# Side-chain replacements in a minibinder against an Apilactobacillus CSD domain-containing protein

The target is a CSD domain-containing protein from Apilactobacillus.

Target sequence: MINGKIDNFNAEHDFGFLKDDDKNKVFFHASAVINKRSKDIAIGQKATYQVAEGKKGLQAVKITILE

Starting binder sequence: SEEEAFEGLAFHLVELTRGKSAREIYRILRDAARDLRLSKREFRRVLEAFKRVSRSPEFRLSPRRRRKVERAFRRVIERLPQ

Backbone model:
Amino acid sequence: MINGKIDNFNAEHDFGFLKDDDKNKVFFHASAVINKRSKDIAIGQKATYQVAEGKKGLQAVKITILE
Amino acid sequence: SEEEAFEGLAFHLVELTRGKSAREIYRILRDAARDLRLSKREFRRVLEAFKRVSRSPEFRLSPRRRRKVERAFRRVIERLPQ
Repeated sequence: MINGKIDNFNAEHDFGFLKDDDKNKVFFHASAVINKRSKDIAIGQKATYQVAEGKKGLQAVKITILE
Repeated sequence: SEEEAFEGLAFHLVELTRGKSAREIYRILRDAARDLRLSKREFRRVLEAFKRVSRSPEFRLSPRRRRKVERAFRRVIERLPQ
């Protein structure tokens, strides 16, 4: 489980980057966020997540936004 | 890595631009670069990832469509402040 923050977010198309404590970026789509709707996602929110490699490359999965 | 993050974005942009007009493609790319705060250098890397992804079997775009999206990428890059 990785600790990071919402680094940037495109609200119209529901994607962005997470950045961990070592400043590593990973792409995410809002559908991978399990505890918030996309309208409630904001830059700077702390999150925990896993990174998975799939058909669309490396992405964050099982994202939990911490308040 | 940063390159893997840009590849993830490129995969998504292939799907998002599929079937879109030139105007819509430009807007999608412009808004992505702005909202994600990507520099010229970074967005060029996203373009290179797009070129690879759009030629892969599962995400392939026609040559004509691919060139249309690439032109929009270059226009966005030209207008980015840095």

All structures and effects on binding described here come from computational prediction, and none from laboratory measurement.

## F6Y + L9V

In helix 1 of the binder, Phe6 rests on target Phe17, and Leu9 on target Phe15, Phe17 and Phe27. Introducing F6Y + L9V decreases predicted affinity relative to the starting design. The mutant has no reliably modelled complex. Valine may be too short to span the three rings, or the added hydroxyl may suit them poorly.

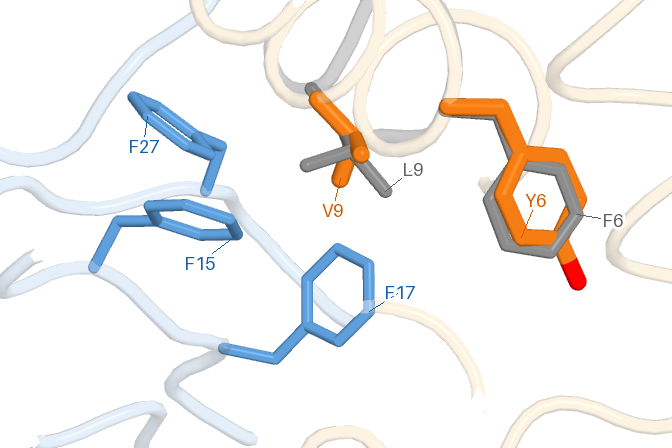
Binder L9V and F6Y beside target Phe15, Phe17 and Phe27, with old side chains gray, new ones orange and target residues blue. Here and below, any dashes link polar atoms that lie close in one sampled model; the description keeps to bonds found in a majority of the models.

## G8M + R37T

Binder Gly8, in helix 1, grazes target Phe27, Lys56 and Leu58, while loop residue Arg37 brushes target Asn8. Within the binder, the G8M + R37T change greatly decreases predicted affinity. The mutant's placement is uncertain, possibly because methionine needs room where glycine lets the helix approach closely.

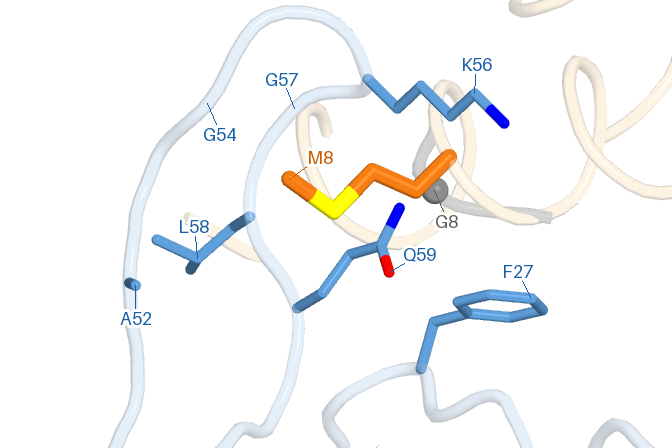
Binder G8M, overlaid on the earlier design's pose, near target Phe27, Lys56 and Leu58.

## F11R + L36Q

Binder Phe11, in helix 1, lies against target Lys56 and Gly57. Binder Leu36, in helix 2, contacts target Asn8, Phe9, Phe15 and Phe17, with a backbone hydrogen bond to Asn8. The predicted grip of the F11R + L36Q mutant loosens sharply. No dependable arrangement emerges. Arginine may repel the lysine, and glutamine would bring a polar amide onto an aromatic surface.

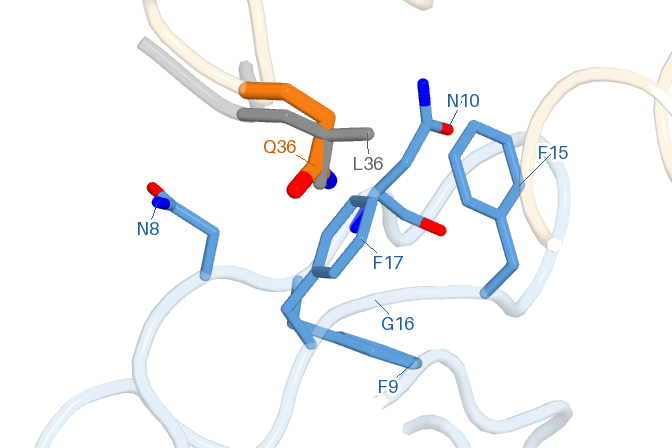
Binder L36Q among target Asn8, Phe9, Phe15 and Phe17.

## A5S + R27A

Binder Ala5, in helix 1, nestles against target Phe17, Lys25 and Val26, and binder Arg27, in helix 2, forms a salt bridge with target Glu12. Introducing A5S + R27A greatly lowers computed affinity. The new contacts are unresolved, but alanine cannot keep the salt bridge, and burying a serine hydroxyl may add a cost.

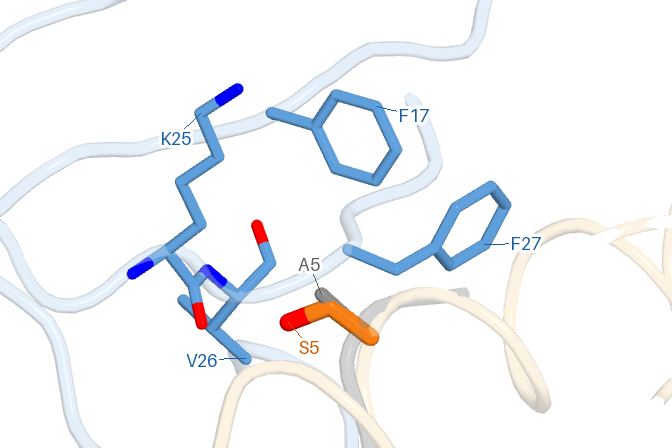
Binder A5S, overlaid on the earlier design's pose, near target Phe17, Lys25 and Val26.

## H12Q + D31N

Binder His12, in helix 1, meets target Phe15 and Phe27, while binder Asp31, in helix 2, sits near the like-charged target Glu12. The H12Q + D31N change increases predicted affinity, and this mutant becomes the running best. Gln12 keeps both aromatic contacts, Asn31 lightly touches target Asn10 and Glu12, and binder Ala5 loses target Val26. Relief of charge repulsion is a plausible reason, although neither replacement is tested alone.

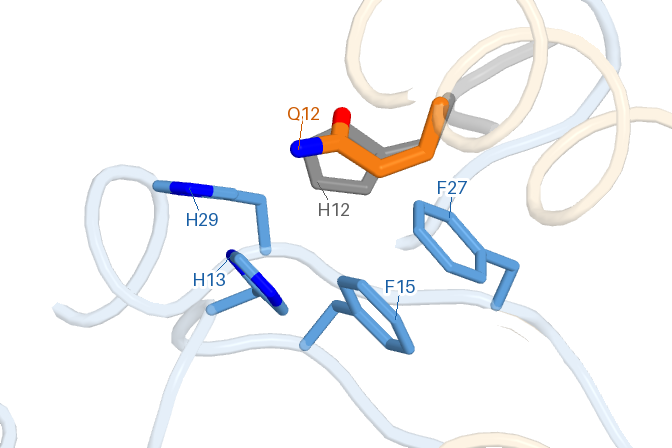
Binder H12Q beside target His13, Phe15, Phe27 and His29.

## E7Q + L36Y

Binder Glu7, in helix 1, skims target Lys56 and Gly57, whereas binder Leu36 sits among target Asn8, Phe9, Phe15 and Phe17. The modelled grip of the E7Q + L36Y mutant loosens greatly. Its position on the target is unsettled. Tyrosine may be too bulky or too polar for the space that leucine fills.

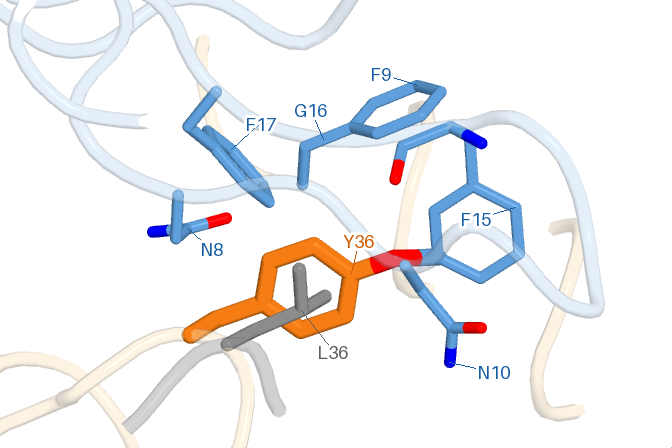
Binder L36Y among target Asn8, Phe9, Phe15 and Phe17.

## F11E + L16K

Binder Phe11 contacts target Lys56 and Gly57, and Leu16, further along helix 1, covers target His13 and Phe15. Introducing F11E + L16K strongly decreases predicted affinity. No well-defined complex results. Both replacements exchange hydrophobic surface for charge, a likely cost that any attraction between glutamate and target Lys56 seems unable to repay.

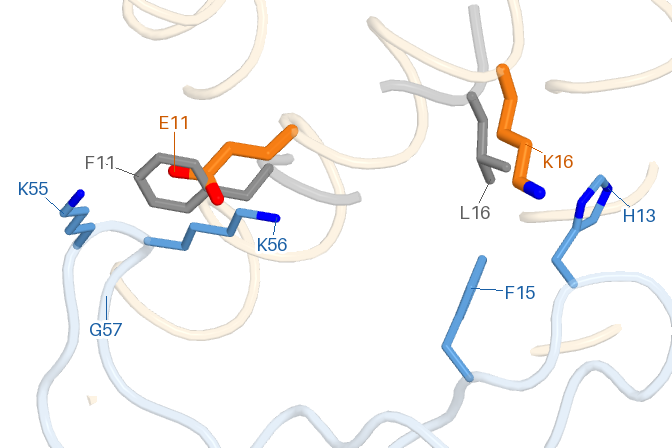
Binder L16K and F11E near target His13, Phe15, Lys56 and Gly57.

## E4S + E58V

Binder Glu4, early in helix 1, leans on target Leu58, and binder Glu58, in a loop, just reaches target Lys55. The E4S + E58V change greatly reduces computed affinity. Ser4 still meets the leucine, but Val58 has no stable partner. Binder Ala32 also loses target Phe15, and binder Phe59 loses target Lys55, suggesting that the effect spreads across the interface.

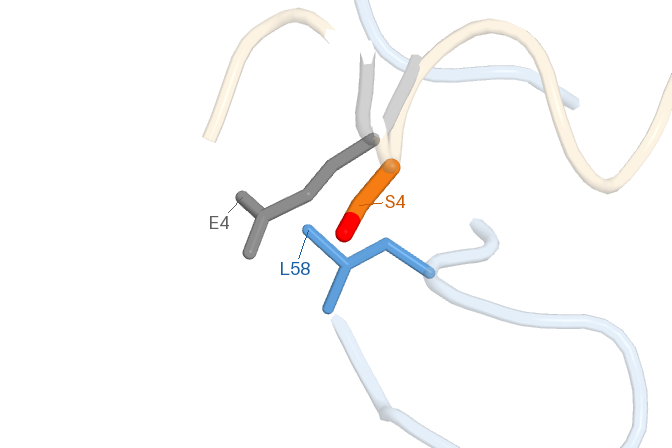
Binder E4S beside target Leu58.

## Q12H + S62A

Binder Gln12 lies on target Phe15 and Phe27, while binder Ser62, in a loop, has no persistent target contact. The predicted grip of the Q12H + S62A mutant tightens greatly, so the running best now carries D31N + S62A with the original histidine restored. His12 meets the same rings, and Ala62 still lacks a steady partner. Binder Ala5 regains target Val26, while binder Glu42 loses its salt bridge to target Lys25. Histidine's flat ring may suit the phenylalanines better than glutamine does, though Ala62 could contribute indirectly.

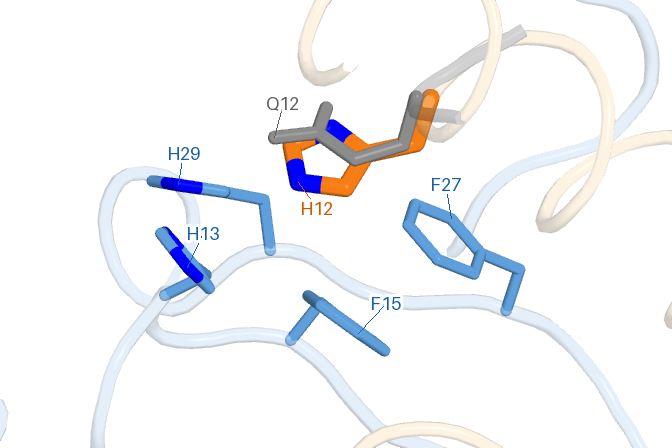
Binder Q12H beside target His13, Phe15, Phe27 and His29.

## A32I + E58Q

Binder Ala32, in helix 2, touches target Phe15, and binder Glu58 now forms a salt bridge with target Lys55. Introducing A32I + E58Q sharply decreases predicted affinity. Ile32 reaches target His13 and Phe15, while Gln58 only grazes the lysine. Other contacts appear, including binder His12 with target His29, but binder Ala5 leaves target Phe17 and Val26. The larger isoleucine may shift how the helices sit.

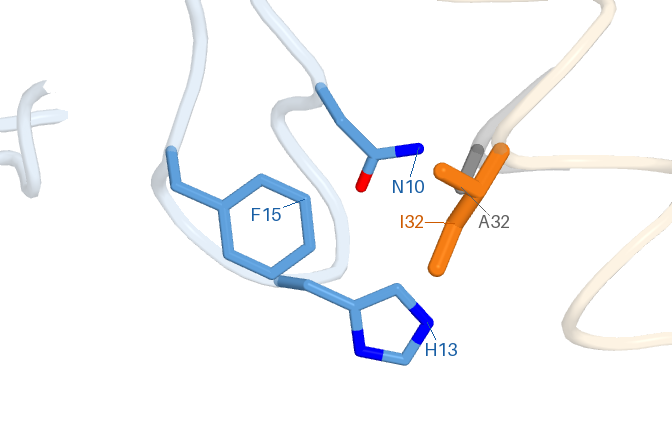
Binder A32I near target Asn10, His13 and Phe15.

## E4L + E58D

Binder Glu4 rests on target Leu58, and binder Glu58 pairs with target Lys55. The E4L + E58D change leaves predicted affinity about the same and is not carried forward. Leu4 keeps the leucine contact, while Asp58 makes no lasting one. The salt bridge thus appears dispensable, unless Leu4 compensates for its loss.

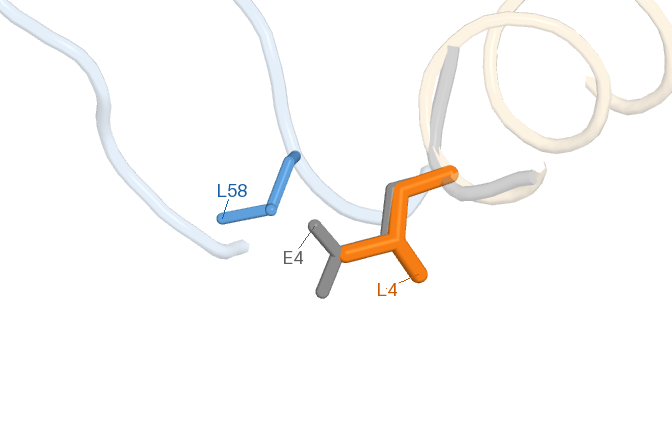
Binder E4L beside target Leu58.

## H12S + L16N

Binder His12 covers target Phe15 and Phe27, and binder Leu16 covers target His13 and Phe15. The computed grip of the H12S + L16N mutant loosens greatly. The binder cannot be placed with confidence. These smaller, polar side chains probably leave the target's rings poorly covered.

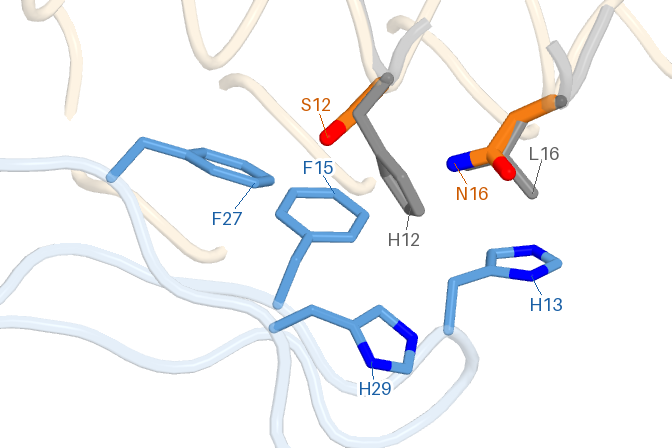
Binder H12S and L16N, overlaid on the earlier design's pose, near target His13, Phe15 and Phe27.

## F11Y + L38M

Binder Phe11 lies against target Lys56 and Gly57, and binder Leu38, in a loop, brushes target Phe17. Introducing F11Y + L38M increases predicted affinity, and both replacements join the running best. Tyr11 keeps the lysine contact but not the glycine one, and Met38 has no steady partner. Binder Glu24 is no longer close to target Glu12, which may ease repulsion, but the contacts do not otherwise explain the gain.

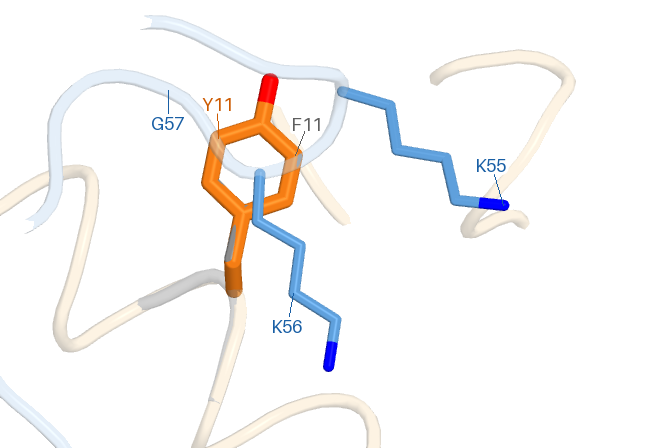
Binder F11Y beside target Lys55, Lys56 and Gly57.

## L9V + Y11F

Binder Leu9 spans target Phe15, Phe17 and Phe27, and binder Tyr11 leans on target Lys56. The L9V + Y11F change greatly decreases modelled affinity. No trustworthy geometry is obtained. Because earlier designs accommodate Phe11, shortening Leu9 is the likelier cause, although losing the tyrosine hydroxyl may also matter.

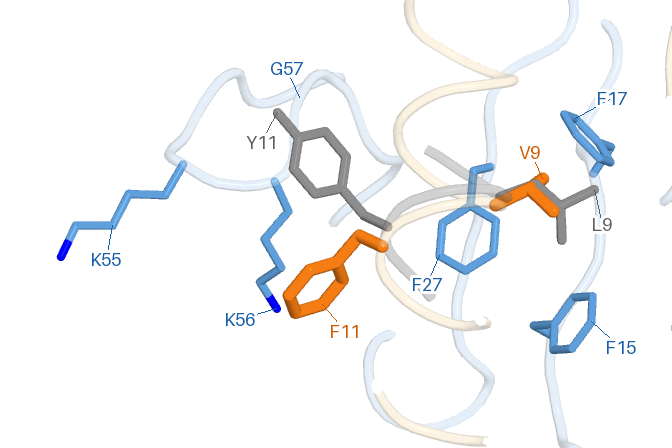
Binder L9V and Y11F near target Phe15, Phe17, Phe27 and Lys56.

## Y11I + E58D

Binder Tyr11 contacts target Lys56, while binder Glu58 now only skims target Lys55. The predicted grip of the Y11I + E58D mutant loosens sharply. Both new residues retain those contacts, but binder Phe59 loses target Lys55. Since E58D is tolerated alongside E4L, suspicion falls on exchanging the flat ring for a branched aliphatic side chain.

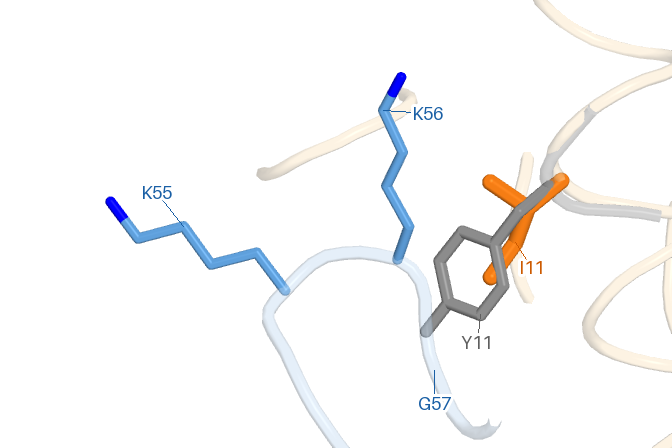
Binder Y11I beside target Lys55, Lys56 and Gly57.

## L16P + R27F

Binder Leu16 rests on target His13 and Phe15, and binder Arg27 pairs with target Glu12. Introducing L16P + R27F greatly lowers expected affinity. The binding mode is left uncertain. Proline probably distorts helix 1, and phenylalanine offers no charge for the salt bridge.

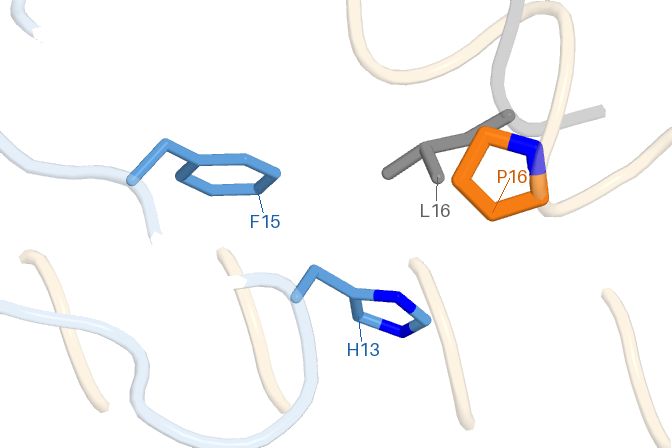
Binder L16P beside target His13 and Phe15.

## F6R + Y11V

Binder Phe6 meets target Phe17, and binder Tyr11 meets target Lys56. The F6R + Y11V change strongly decreases predicted affinity. Val11 still touches the lysine, but Arg6 finds no stable partner. Target Phe17 gains binder Met38 while losing binder Leu36, and target Lys55 loses binder Phe59. Removing the two rings appears to disturb packing at both sites.

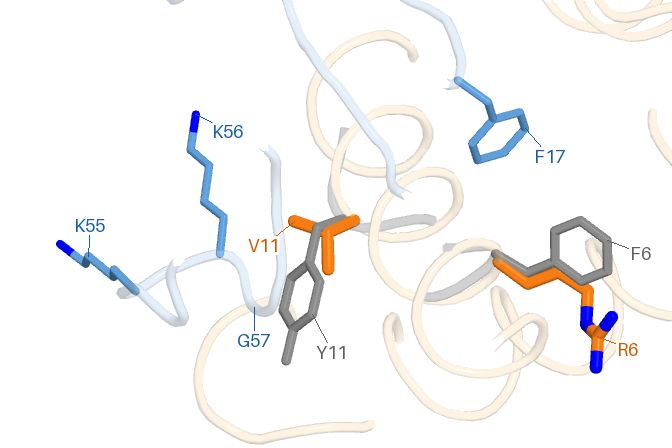
Binder Y11V and F6R near target Phe17, Lys55 and Lys56.

## A5P + L9Y

Binder Ala5 fits against target Phe17, Lys25 and Val26, and binder Leu9 against target Phe15, Phe17 and Phe27. The modelled grip of the A5P + L9Y mutant loosens greatly. No clear docking arrangement is found. Proline may strain the start of helix 1, and tyrosine may crowd the aromatic patch.

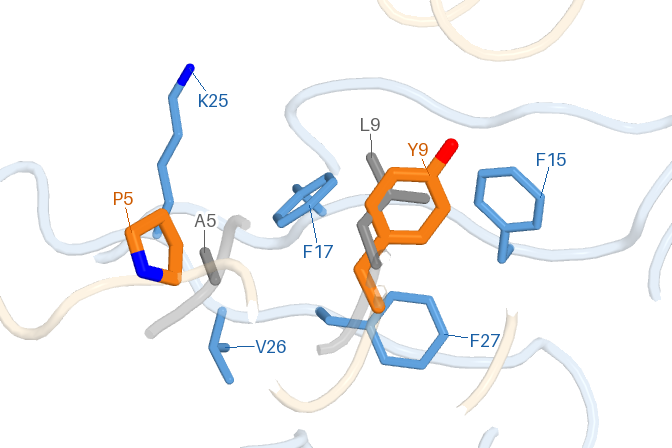
Binder L9Y and A5P near target Phe15, Phe17, Lys25 and Phe27.

## A5R + L9N

Binder Ala5 and Leu9 share target Phe17, with the alanine also touching target Lys25 and Val26 and the leucine target Phe15 and Phe27. Introducing A5R + L9N greatly decreases predicted affinity. The mutant's contacts cannot be assigned reliably. Arginine probably brings bulk and like charge too near the lysine, while asparagine gives up hydrophobic packing.

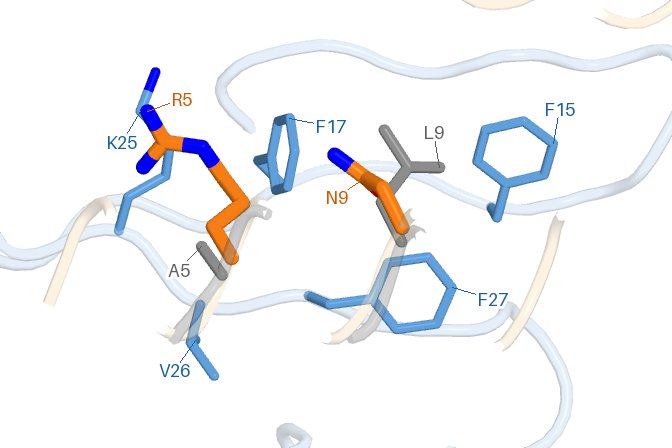
Binder A5R and L9N, overlaid on the earlier design's pose, near target Phe15, Phe17, Lys25 and Phe27.

## F11Y + D31N + L38M + S62A

The best design overall carries these four replacements. Its interface is confidently modelled, and its predicted binding is far stronger than that of the starting design.

Final binder sequence: SEEEAFEGLAYHLVELTRGKSAREIYRILRNAARDLRMSKREFRRVLEAFKRVSRSPEFRLAPRRRRKVERAFRRVIERLPQ

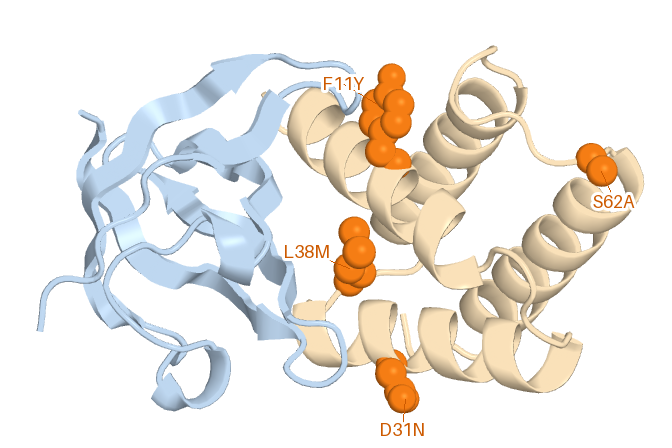
The whole final complex, with the target pale blue, the binder pale orange and side chains that differ from the start as orange spheres.

The predictions favor a binder that covers the target's strand residues Phe15, Phe17 and Phe27 with closely fitting, mostly nonpolar side chains. On the binder, this means leucine at positions 9, 16 and 36, alanine at 5 and 32, phenylalanine at 6, histidine at 12 and probably glycine at 8. Because replacements come in pairs, each individual preference is an inference.

Around this patch, the predictions favor aromatic binder residues, Tyr11 and Phe59, against the target loop bearing Lys55 and Lys56. Target Glu12 is best met by positive or neutral polar partners, here a salt bridge from binder Arg27 and a hydrogen bond from binder Asn31. Binder Asp35 adds a hydrogen bond to target Asn10.

The features to avoid in the binder are charged or polar substitutes for the central leucines, valine or tyrosine at 9, extra bulk at 5, 8 or 32, non-aromatic residues at 11, proline in helix 1 and negative charge beside target Glu12.